Designing a nanobody against a bacterial HicB-like antitoxin

This site asks a binder to cover greasy and charged surface at once. A helix mixes aliphatic side chains with glutamates, while neighbouring strands and loops present hydrophobic patches, exposed backbone and basic residues. Burying the first kind of surface must not leave the polar groups without partners.

The target is a bacterial protein containing a HicB-like antitoxin domain: MKDVNYYDALPWEVQIERDLRKDGSIYYVARHPEFGPVSGPIGTGSTPEEALVELREARRSLIRVLLERGDSIPDPRPVKAAVS

The starting nanobody (VHH) is: QVQLQESGGGLVQAGGSLRLSCAASGRTLIIRSIGWFRQAPGKEREFVATITWFTGRTYYTDSVKGRFTISRDNAKNTVYLQMNSLKPDDTAVYYCAANVGRPDITTDESDYDYWGQGTQVTVSS

Modelled complex:
């Protein structure tokens, strides 16, 4: 049976962006684009590494919820290119 | 479009406990954090506590640290505020609110986009 560990091991793409808090300090925002532009797991931190750690925790938490509900989970595996 | 419904308010004697619930529905996957705010009669609404939706990082206003605990159950789309050692000064209407825009923790009520209708908590001496 596919569980949280199975989905967590899939090849999720990572996007990391710099952002500013209201006080002007810099922080980092990490996300997986396969979940869509405005939804899905997100991680933040004062460094990119911290943001990535939190992103993995958020991803695992979201996958657990989706599995418990029987909801679909995005497939990050590459789409096979058409063969001529 | 997120809808929030608070429950669990009521009358309790000083030193007692209550547990508030905030049930979220609608597009819950866009939620970044859920916060609790409170407003006593004649006062401005103030921040109480917040929790990040998926990772469970928390932040509390100083007056409730050690007495209140915010937690989440994402399978039920619900956030809880466990309130212990209640004082008459904790008397207020408690609101839960959803932040969908700010990626990081925020205590600023203007960053919370969706609000519940509130639940009354009254602490008698």
């Amino acid at each position: 049976m596919k569980d949280v560990n199975y989905y967590d091991a899939l090849p999720w793409e990572v996007q990391i962006e710099r952002d500013l808090r209201k006080d002007g300090s810099i922080y980092y925002v990490a996300r997986h684009p396969e979940f869509g532009p405005v939804s899905g797991p997100i991680g933040t931190g004062s460094t990119p590494e911290e943001a990535l750690v939190e992103l993995r925790e958020a991803r695992r938490s979201l996958i657990r919820v989706l599995l418990e509900r029987g909801d679909s989970i995005p497939d990050p595996r590459p789409v096979k290119a058409a063969v001529s | 479009q997120v809808q929030l419904q608070e429950s669990g308010g009521g009358l309790v004697q000083a030193g007692g406990s209550l547990r508030l619930s905030c049930a979220a529905s609608g597009r819950t996957l866009i939620i970044r954090s859920i916060g609790w705010f409170r407003q006593a009669p004649g006062k401005e609404r103030e921040f109480v506590a917040t929790i990040t939706w998926f990772t469970g990082r928390t932040y509390y206003t100083d007056s409730v640290k050690g007495r209140f605990t915010i937690s989440r159950d994402n399978a039920k789309n619900t956030v809880y505020l466990q309130m212990n050692s209640l004082k008459p000064d904790d008397t207020a209407v408690y609101y839960c609110a959803a932040n969908v825009g700010r990626p990081d923790i925020t205590t600023d009520e203007s960053d919370y986009d969706y609000w519940g209708q509130g639940t009354q908590v009254t602490v008698s001496s």

All structures and outcomes here are computed, and none is measured. Residues are numbered sequentially along each chain, with no antibody numbering scheme. Edits are always in the binder, and each round is compared with the reference, the best design so far.

1. Does p.Asp104Arg increase binding, decrease it or leave it unchanged? Predicted binding decreases. In CDR3, Asp104 forms a salt bridge with target Arg21, packs against target Tyr27 and hydrogen-bonds to target Thr44. Arginine holds no lasting contact, probably in part because it brings positive charge near another arginine. A new salt bridge from binder Arg57 to target Glu57 does not compensate.

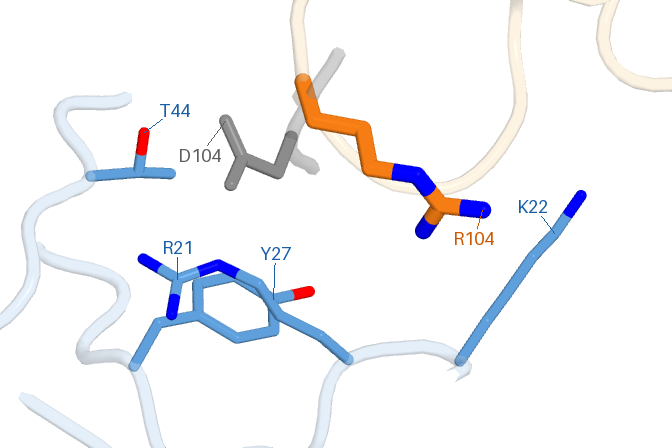
The p.Asp104Arg site with target Arg21, Lys22, Tyr27 and Thr44; close-ups show the old side chain in gray, the new one in orange and target residues in blue. Only one of the repeated predictions is pictured each time, with dashes for its possible hydrogen bonds; the discussion ignores those that don't recur across predictions.

2. Would dropping p.Ile30Ser mean missing a better binder? Yes, it is predicted to bind better, and it becomes the reference. Ile30 in CDR1 rests against target Val38, whereas serine only grazes target Val38 and Ser39. Elsewhere, binder Phe54 gains packing against target Ser61, and binder Asp104 against target Thr44. Removing the branched side chain may let the other loops settle more closely.

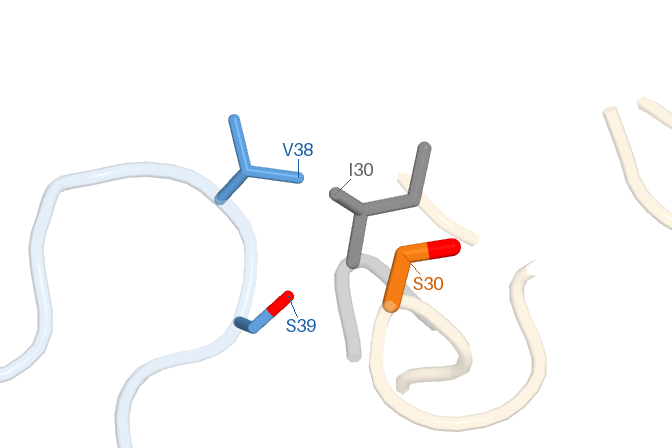
The p.Ile30Ser site with target Val38 and Ser39.

3. Should p.Phe54Lys with p.Arg57Asn count as a gain-of-binding variant? No, predicted binding falls sharply. In CDR2, Phe54 lies against Ala58, Ser61 and Leu62 of the target helix, and Arg57 links target Thr44 and Glu54 through a hydrogen bond and a salt bridge. The variant has no reliable placement. Losing either the ring or the salt bridge could be responsible.

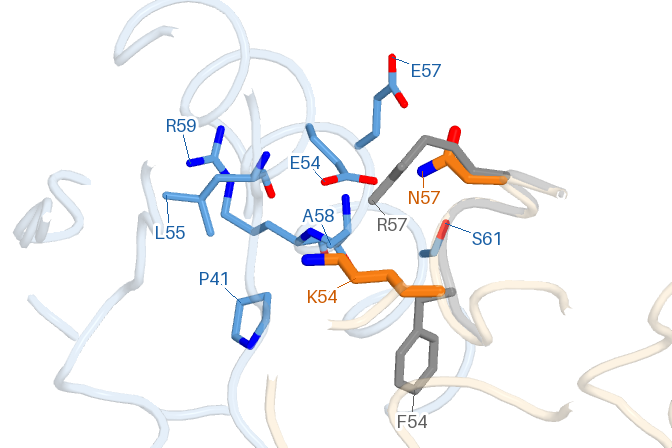
The p.Phe54Lys and p.Arg57Asn variant laid onto the reference pose, with target residues including Glu54, Ala58 and Ser61.

4. How would you classify the effect of p.Thr28Val with p.Leu29Pro? Predicted binding is greatly decreased. In CDR1, Thr28 just brushes target Arg69, while Leu29 packs against target Leu62. No dependable complex emerges for the pair. Proline could both remove a hydrophobic contact and bend the loop, but its effect cannot be separated from the valine's.

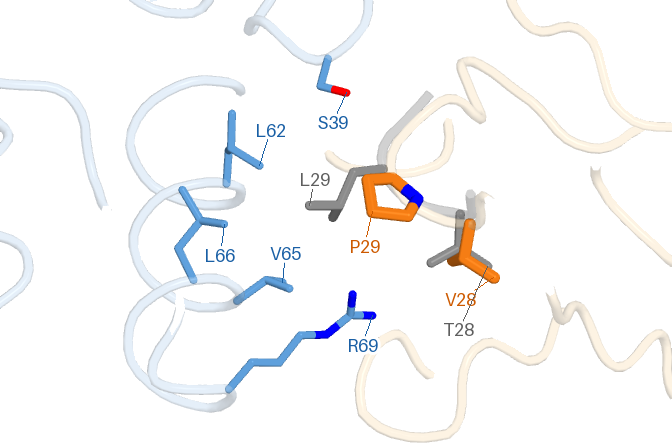
The p.Thr28Val and p.Leu29Pro variant laid onto the reference pose, with target Leu62, Val65, Leu66 and Arg69.

5. If we set p.Phe54Asp aside, do we lose a better binder? No, it is expected to bind far worse. The ring that covers target Ala58, Ser61 and Leu62 gives way to a short carboxylate, and the binder's position becomes uncertain. This single edit shows that the position matters, probably because a largely nonpolar patch offers a buried charge little in exchange for water.

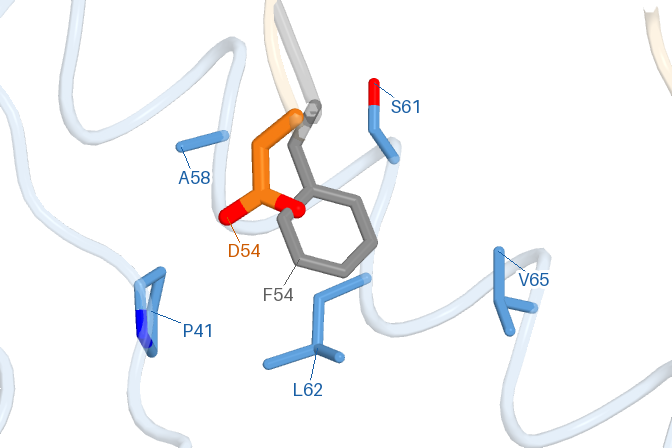
The p.Phe54Asp variant laid onto the reference pose, with target Ala58, Ser61, Leu62 and Val65.

6. Does p.Thr55Glu with p.Arg57Lys gain binding? No, the prediction is a large loss. Thr55 in CDR2 hydrogen-bonds to target Glu54 and packs against target Glu54, Glu57 and Ala58. The variant cannot be placed with confidence. Glutamate would face two like charges, and lysine offers fewer hydrogen-bonding options than arginine for spanning target Thr44 and Glu54. Either may contribute.

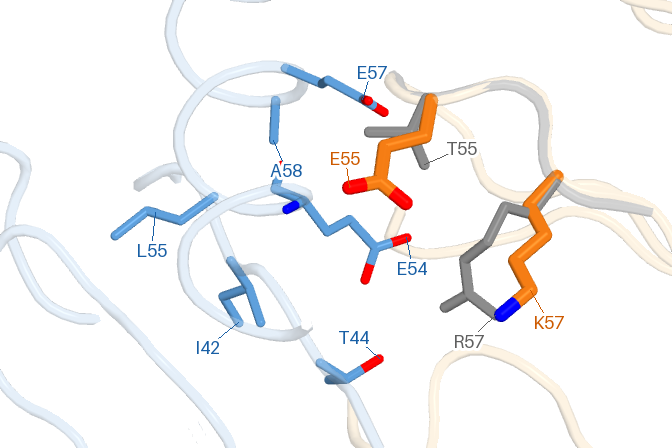
The p.Thr55Glu and p.Arg57Lys variant laid onto the reference pose, with target Thr44, Glu54, Glu57 and Ala58.

7. Is binding increased, decreased or unchanged by p.Thr28Phe with p.Leu29Val? It is predicted to decrease greatly. A bulky ring replaces the threonine near target Arg69, and a shorter side chain replaces the leucine against target Leu62. The resulting arrangement is unreliable. As in round 4, losing Leu29 is a plausible cause, although position 28 changes both times.

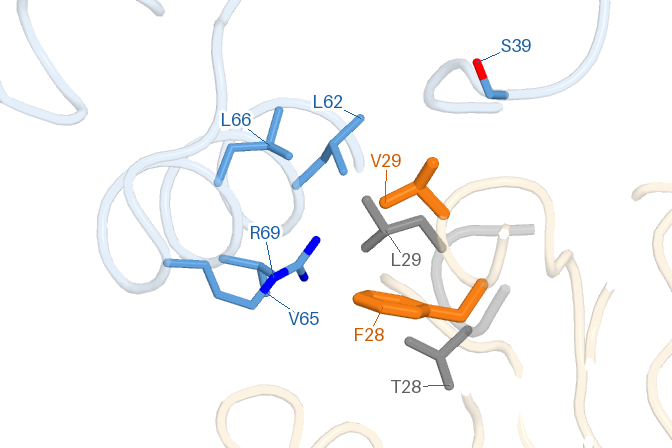
The p.Thr28Phe and p.Leu29Val sites with target Leu62, Val65, Leu66 and Arg69.

8. Would discarding p.Thr28Trp with p.Phe54Ser cost us a better binder? No, modelled binding declines steeply, and no trustworthy complex is found. Serine is probably too small to cover target Ala58 and Leu62 as phenylalanine does, in keeping with round 5. Tryptophan also adds bulk near target Arg69, so the blame may be shared.

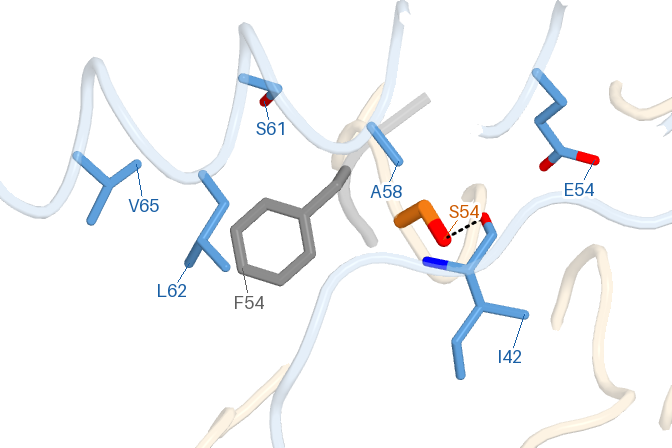
The p.Phe54Ser site with target Ala58, Ser61, Leu62 and Val65.

9. Is p.Pro103Ile a gain-of-binding variant? No, it loses a great deal of predicted binding. Pro103 in CDR3 sits against Val29 in a target strand. Isoleucine gives up that contact and scarcely reaches target Tyr27, while binder Thr55 loses its hydrogen bond to target Glu54. Proline's constrained backbone may hold the loop in a useful shape.

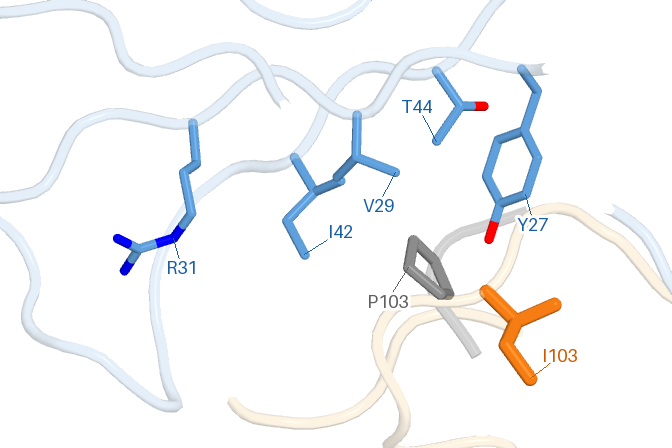
The p.Pro103Ile site with target Tyr27, Val29 and Ile42.

10. Which way, if any, does p.Pro103Met move binding? Predicted binding decreases. Methionine keeps proline's contact with target Val29 and adds target Tyr27 and Ile42. However, binder Asp104 stops packing against target Thr44, and binder Asp108 against target Lys22. Both replacements of Pro103 are hydrophobic, which suggests that loop shape matters more here than extra nonpolar surface.

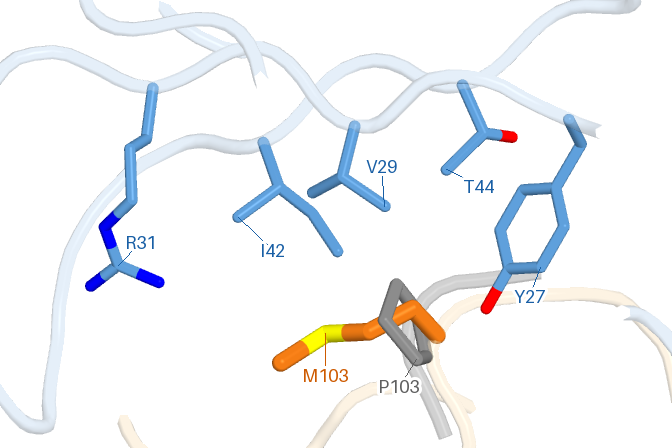
The p.Pro103Met site with target Tyr27, Val29, Ile42 and Thr44.

11. Would leaving out p.Ser30Lys with p.Thr55His mean overlooking a better binder? No, the pair is predicted to bind far worse. Ser30 has only glancing contact with target Val38 and Ser39, whereas Thr55 fits against target Glu54, Glu57 and Ala58. The variant finds no convincing position. Histidine may crowd the helix, though the lysine cannot be ruled out.

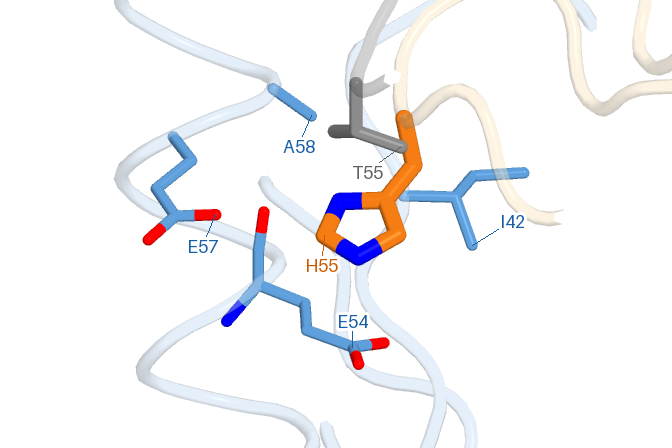
The p.Thr55His site with target Glu54, Glu57 and Ala58.

12. Should p.Asp104Leu be considered a gain in binding? No, it loses predicted binding. Leucine packs against target Ile42 and Thr44 but cannot keep aspartate's salt bridge to target Arg21 or its hydrogen bond. Binder Arg102 gains salt bridges to target Glu17 and Asp19, yet binder Arg57 loses its hydrogen bond to target Thr44 and binder Pro103 leaves target Val29. With round 1, this suggests that the carboxylate helps position CDR3.

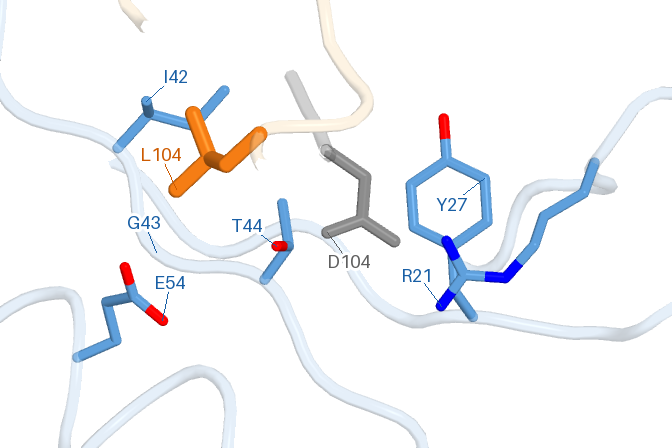
The p.Asp104Leu site with target Arg21, Tyr27, Ile42 and Thr44.

13. Do p.Arg32Lys and p.Phe54Tyr together raise binding, lower it or leave it alone? They lower predicted binding greatly. Arg32 in CDR1 hydrogen-bonds to the backbone of target Val38 and Gly40 and packs against target Ile42. Lysine keeps all but the Gly40 bond, and tyrosine retains phenylalanine's contacts. Losing arginine's two-point hold on the loop is the likelier cause, though the edits are not separated.

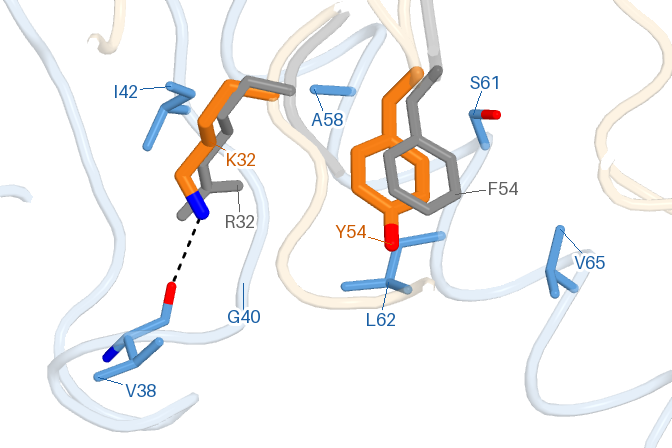
The p.Arg32Lys and p.Phe54Tyr sites with target Val38, Gly40, Ile42, Ala58, Ser61 and Leu62.

14. If p.Asp111Leu is dropped, does a better binder go with it? No, computed binding is much weaker. Asp111 in CDR3 shares target Lys22 with binder Asp108, each forming a salt bridge. With leucine, the binding geometry is no longer well defined. The second carboxylate may be needed for that lysine, for the loop's own shape, or both.

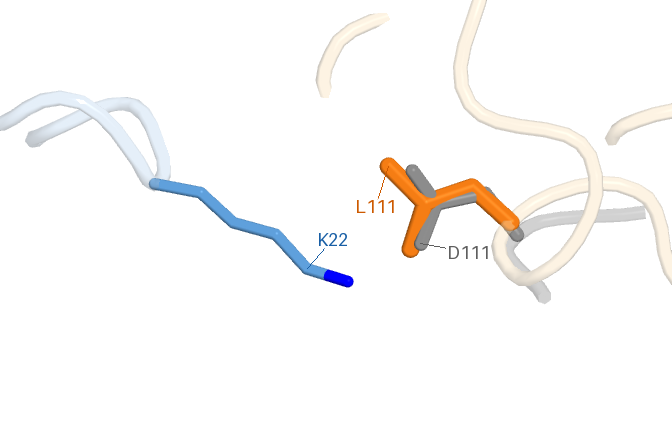
The p.Asp111Leu site with target Lys22.

15. Does p.Thr52Lys with p.Phe54Tyr qualify as a gain-of-binding variant? Yes, it gains predicted binding and becomes the reference. Thr52 in CDR2 makes no lasting target contact, but lysine reaches far enough to hydrogen-bond to target Thr44 and form a salt bridge with target Glu54. Binder Arg57 loses its own bond to Thr44, and tyrosine preserves the ring's contacts. The lysine offers a plausible explanation, but neither edit is tested alone.

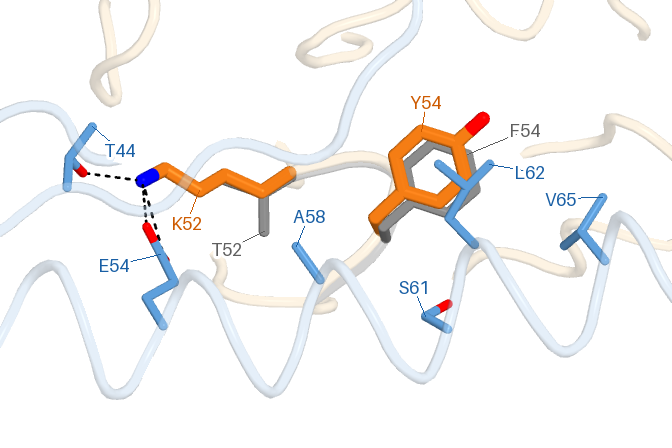
The p.Thr52Lys and p.Phe54Tyr sites with target Thr44, Glu54, Ala58, Ser61 and Leu62.

16. Is the effect of p.Ser30Arg an increase, a decrease or no change? Predicted binding is about unchanged, so serine stays. Arginine packs against target Val38, which serine only skims, for no evident benefit. Since isoleucine also packs there and fares worse than serine, that contact seems to be worth little. Size alone does not explain this position's preferences.

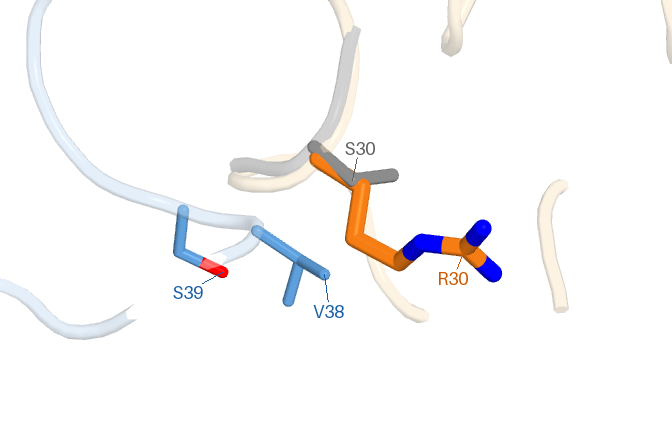
The p.Ser30Arg site with target Val38 and Ser39.

17. Would passing over p.Thr28Pro mean missing a better binder? No, predicted binding declines. Threonine and proline both make only marginal contact with target Arg69, so the contacts do not explain the loss. Proline may restrict the CDR1 backbone unfavorably.

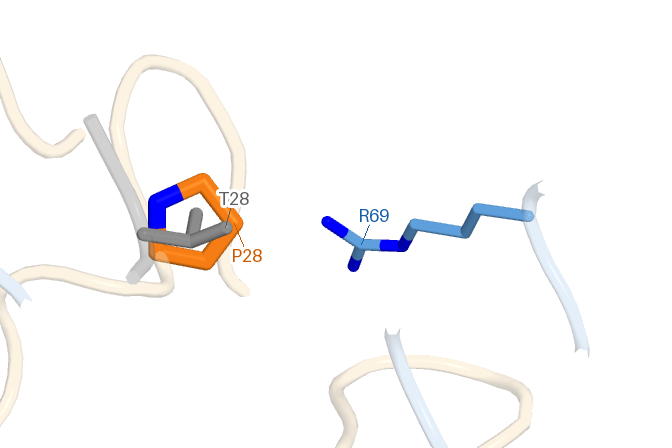
The p.Thr28Pro site with target Arg69.

18. Should p.Thr55Ala count as a gain-of-binding variant? Yes, it is predicted to bind better and becomes the reference. By now, Thr55 packs against target Glu54, Glu57 and Ala58 without its earlier hydrogen bond. Alanine touches only Glu54. Binder Arg57 regains its hydrogen bond to target Thr44, although binder Asp108 loses packing against target Lys22. The smaller side chain may give binder Lys52 and Arg57 room to engage together.

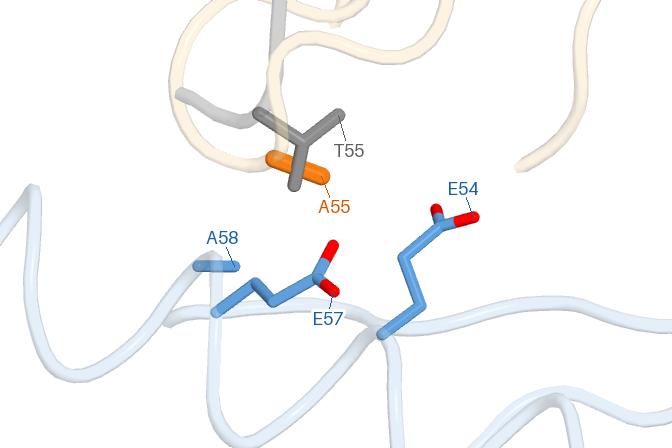
The p.Thr55Ala site with target Glu54, Glu57 and Ala58.

The best design carries p.Ile30Ser, p.Thr52Lys, p.Phe54Tyr and p.Thr55Ala. It is predicted to bind far better than the start, with a confidently modelled interface.

Its sequence is: QVQLQESGGGLVQAGGSLRLSCAASGRTLSIRSIGWFRQAPGKEREFVATIKWYAGRTYYTDSVKGRFTISRDNAKNTVYLQMNSLKPDDTAVYYCAANVGRPDITTDESDYDYWGQGTQVTVSS

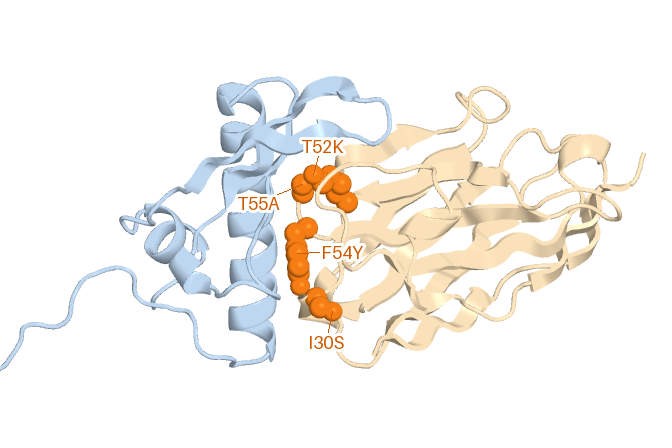
The whole final complex, with the target in pale blue, the binder in pale orange and side chains that differ from the start as orange spheres.

Along the target helix, the predictions favor an aromatic ring at binder position 54, covering target Ala58, Ser61 and Leu62. Beside it, they favor a small residue at position 55, with binder Lys52 and Arg57 both engaging target Thr44 and Glu54. Binder Leu29 finishes against target Leu66 and Arg69 and appears worth keeping, though it is only changed in pairs. Framework Arg72 and Asn74 also touch the helix but are untested.

Across the target's loops and strands, the predictions favor binder Arg32 for the backbone of target Val38 and Gly40, and binder Pro103 against target Val29. They also favor acids opposite the basic residues: binder Asp104 for target Arg21, and binder Asp111, alongside the untested Asp108, for target Lys22. Binder position 30 accepts serine or arginine.

The changes they disfavor are replacing Asp104 or Asp111, losing the ring at position 54, exchanging Pro103 for a larger hydrophobic residue and putting proline at position 28. Larger side chains at position 55 and lysine at position 32 are also suspect, on the weaker evidence of paired edits.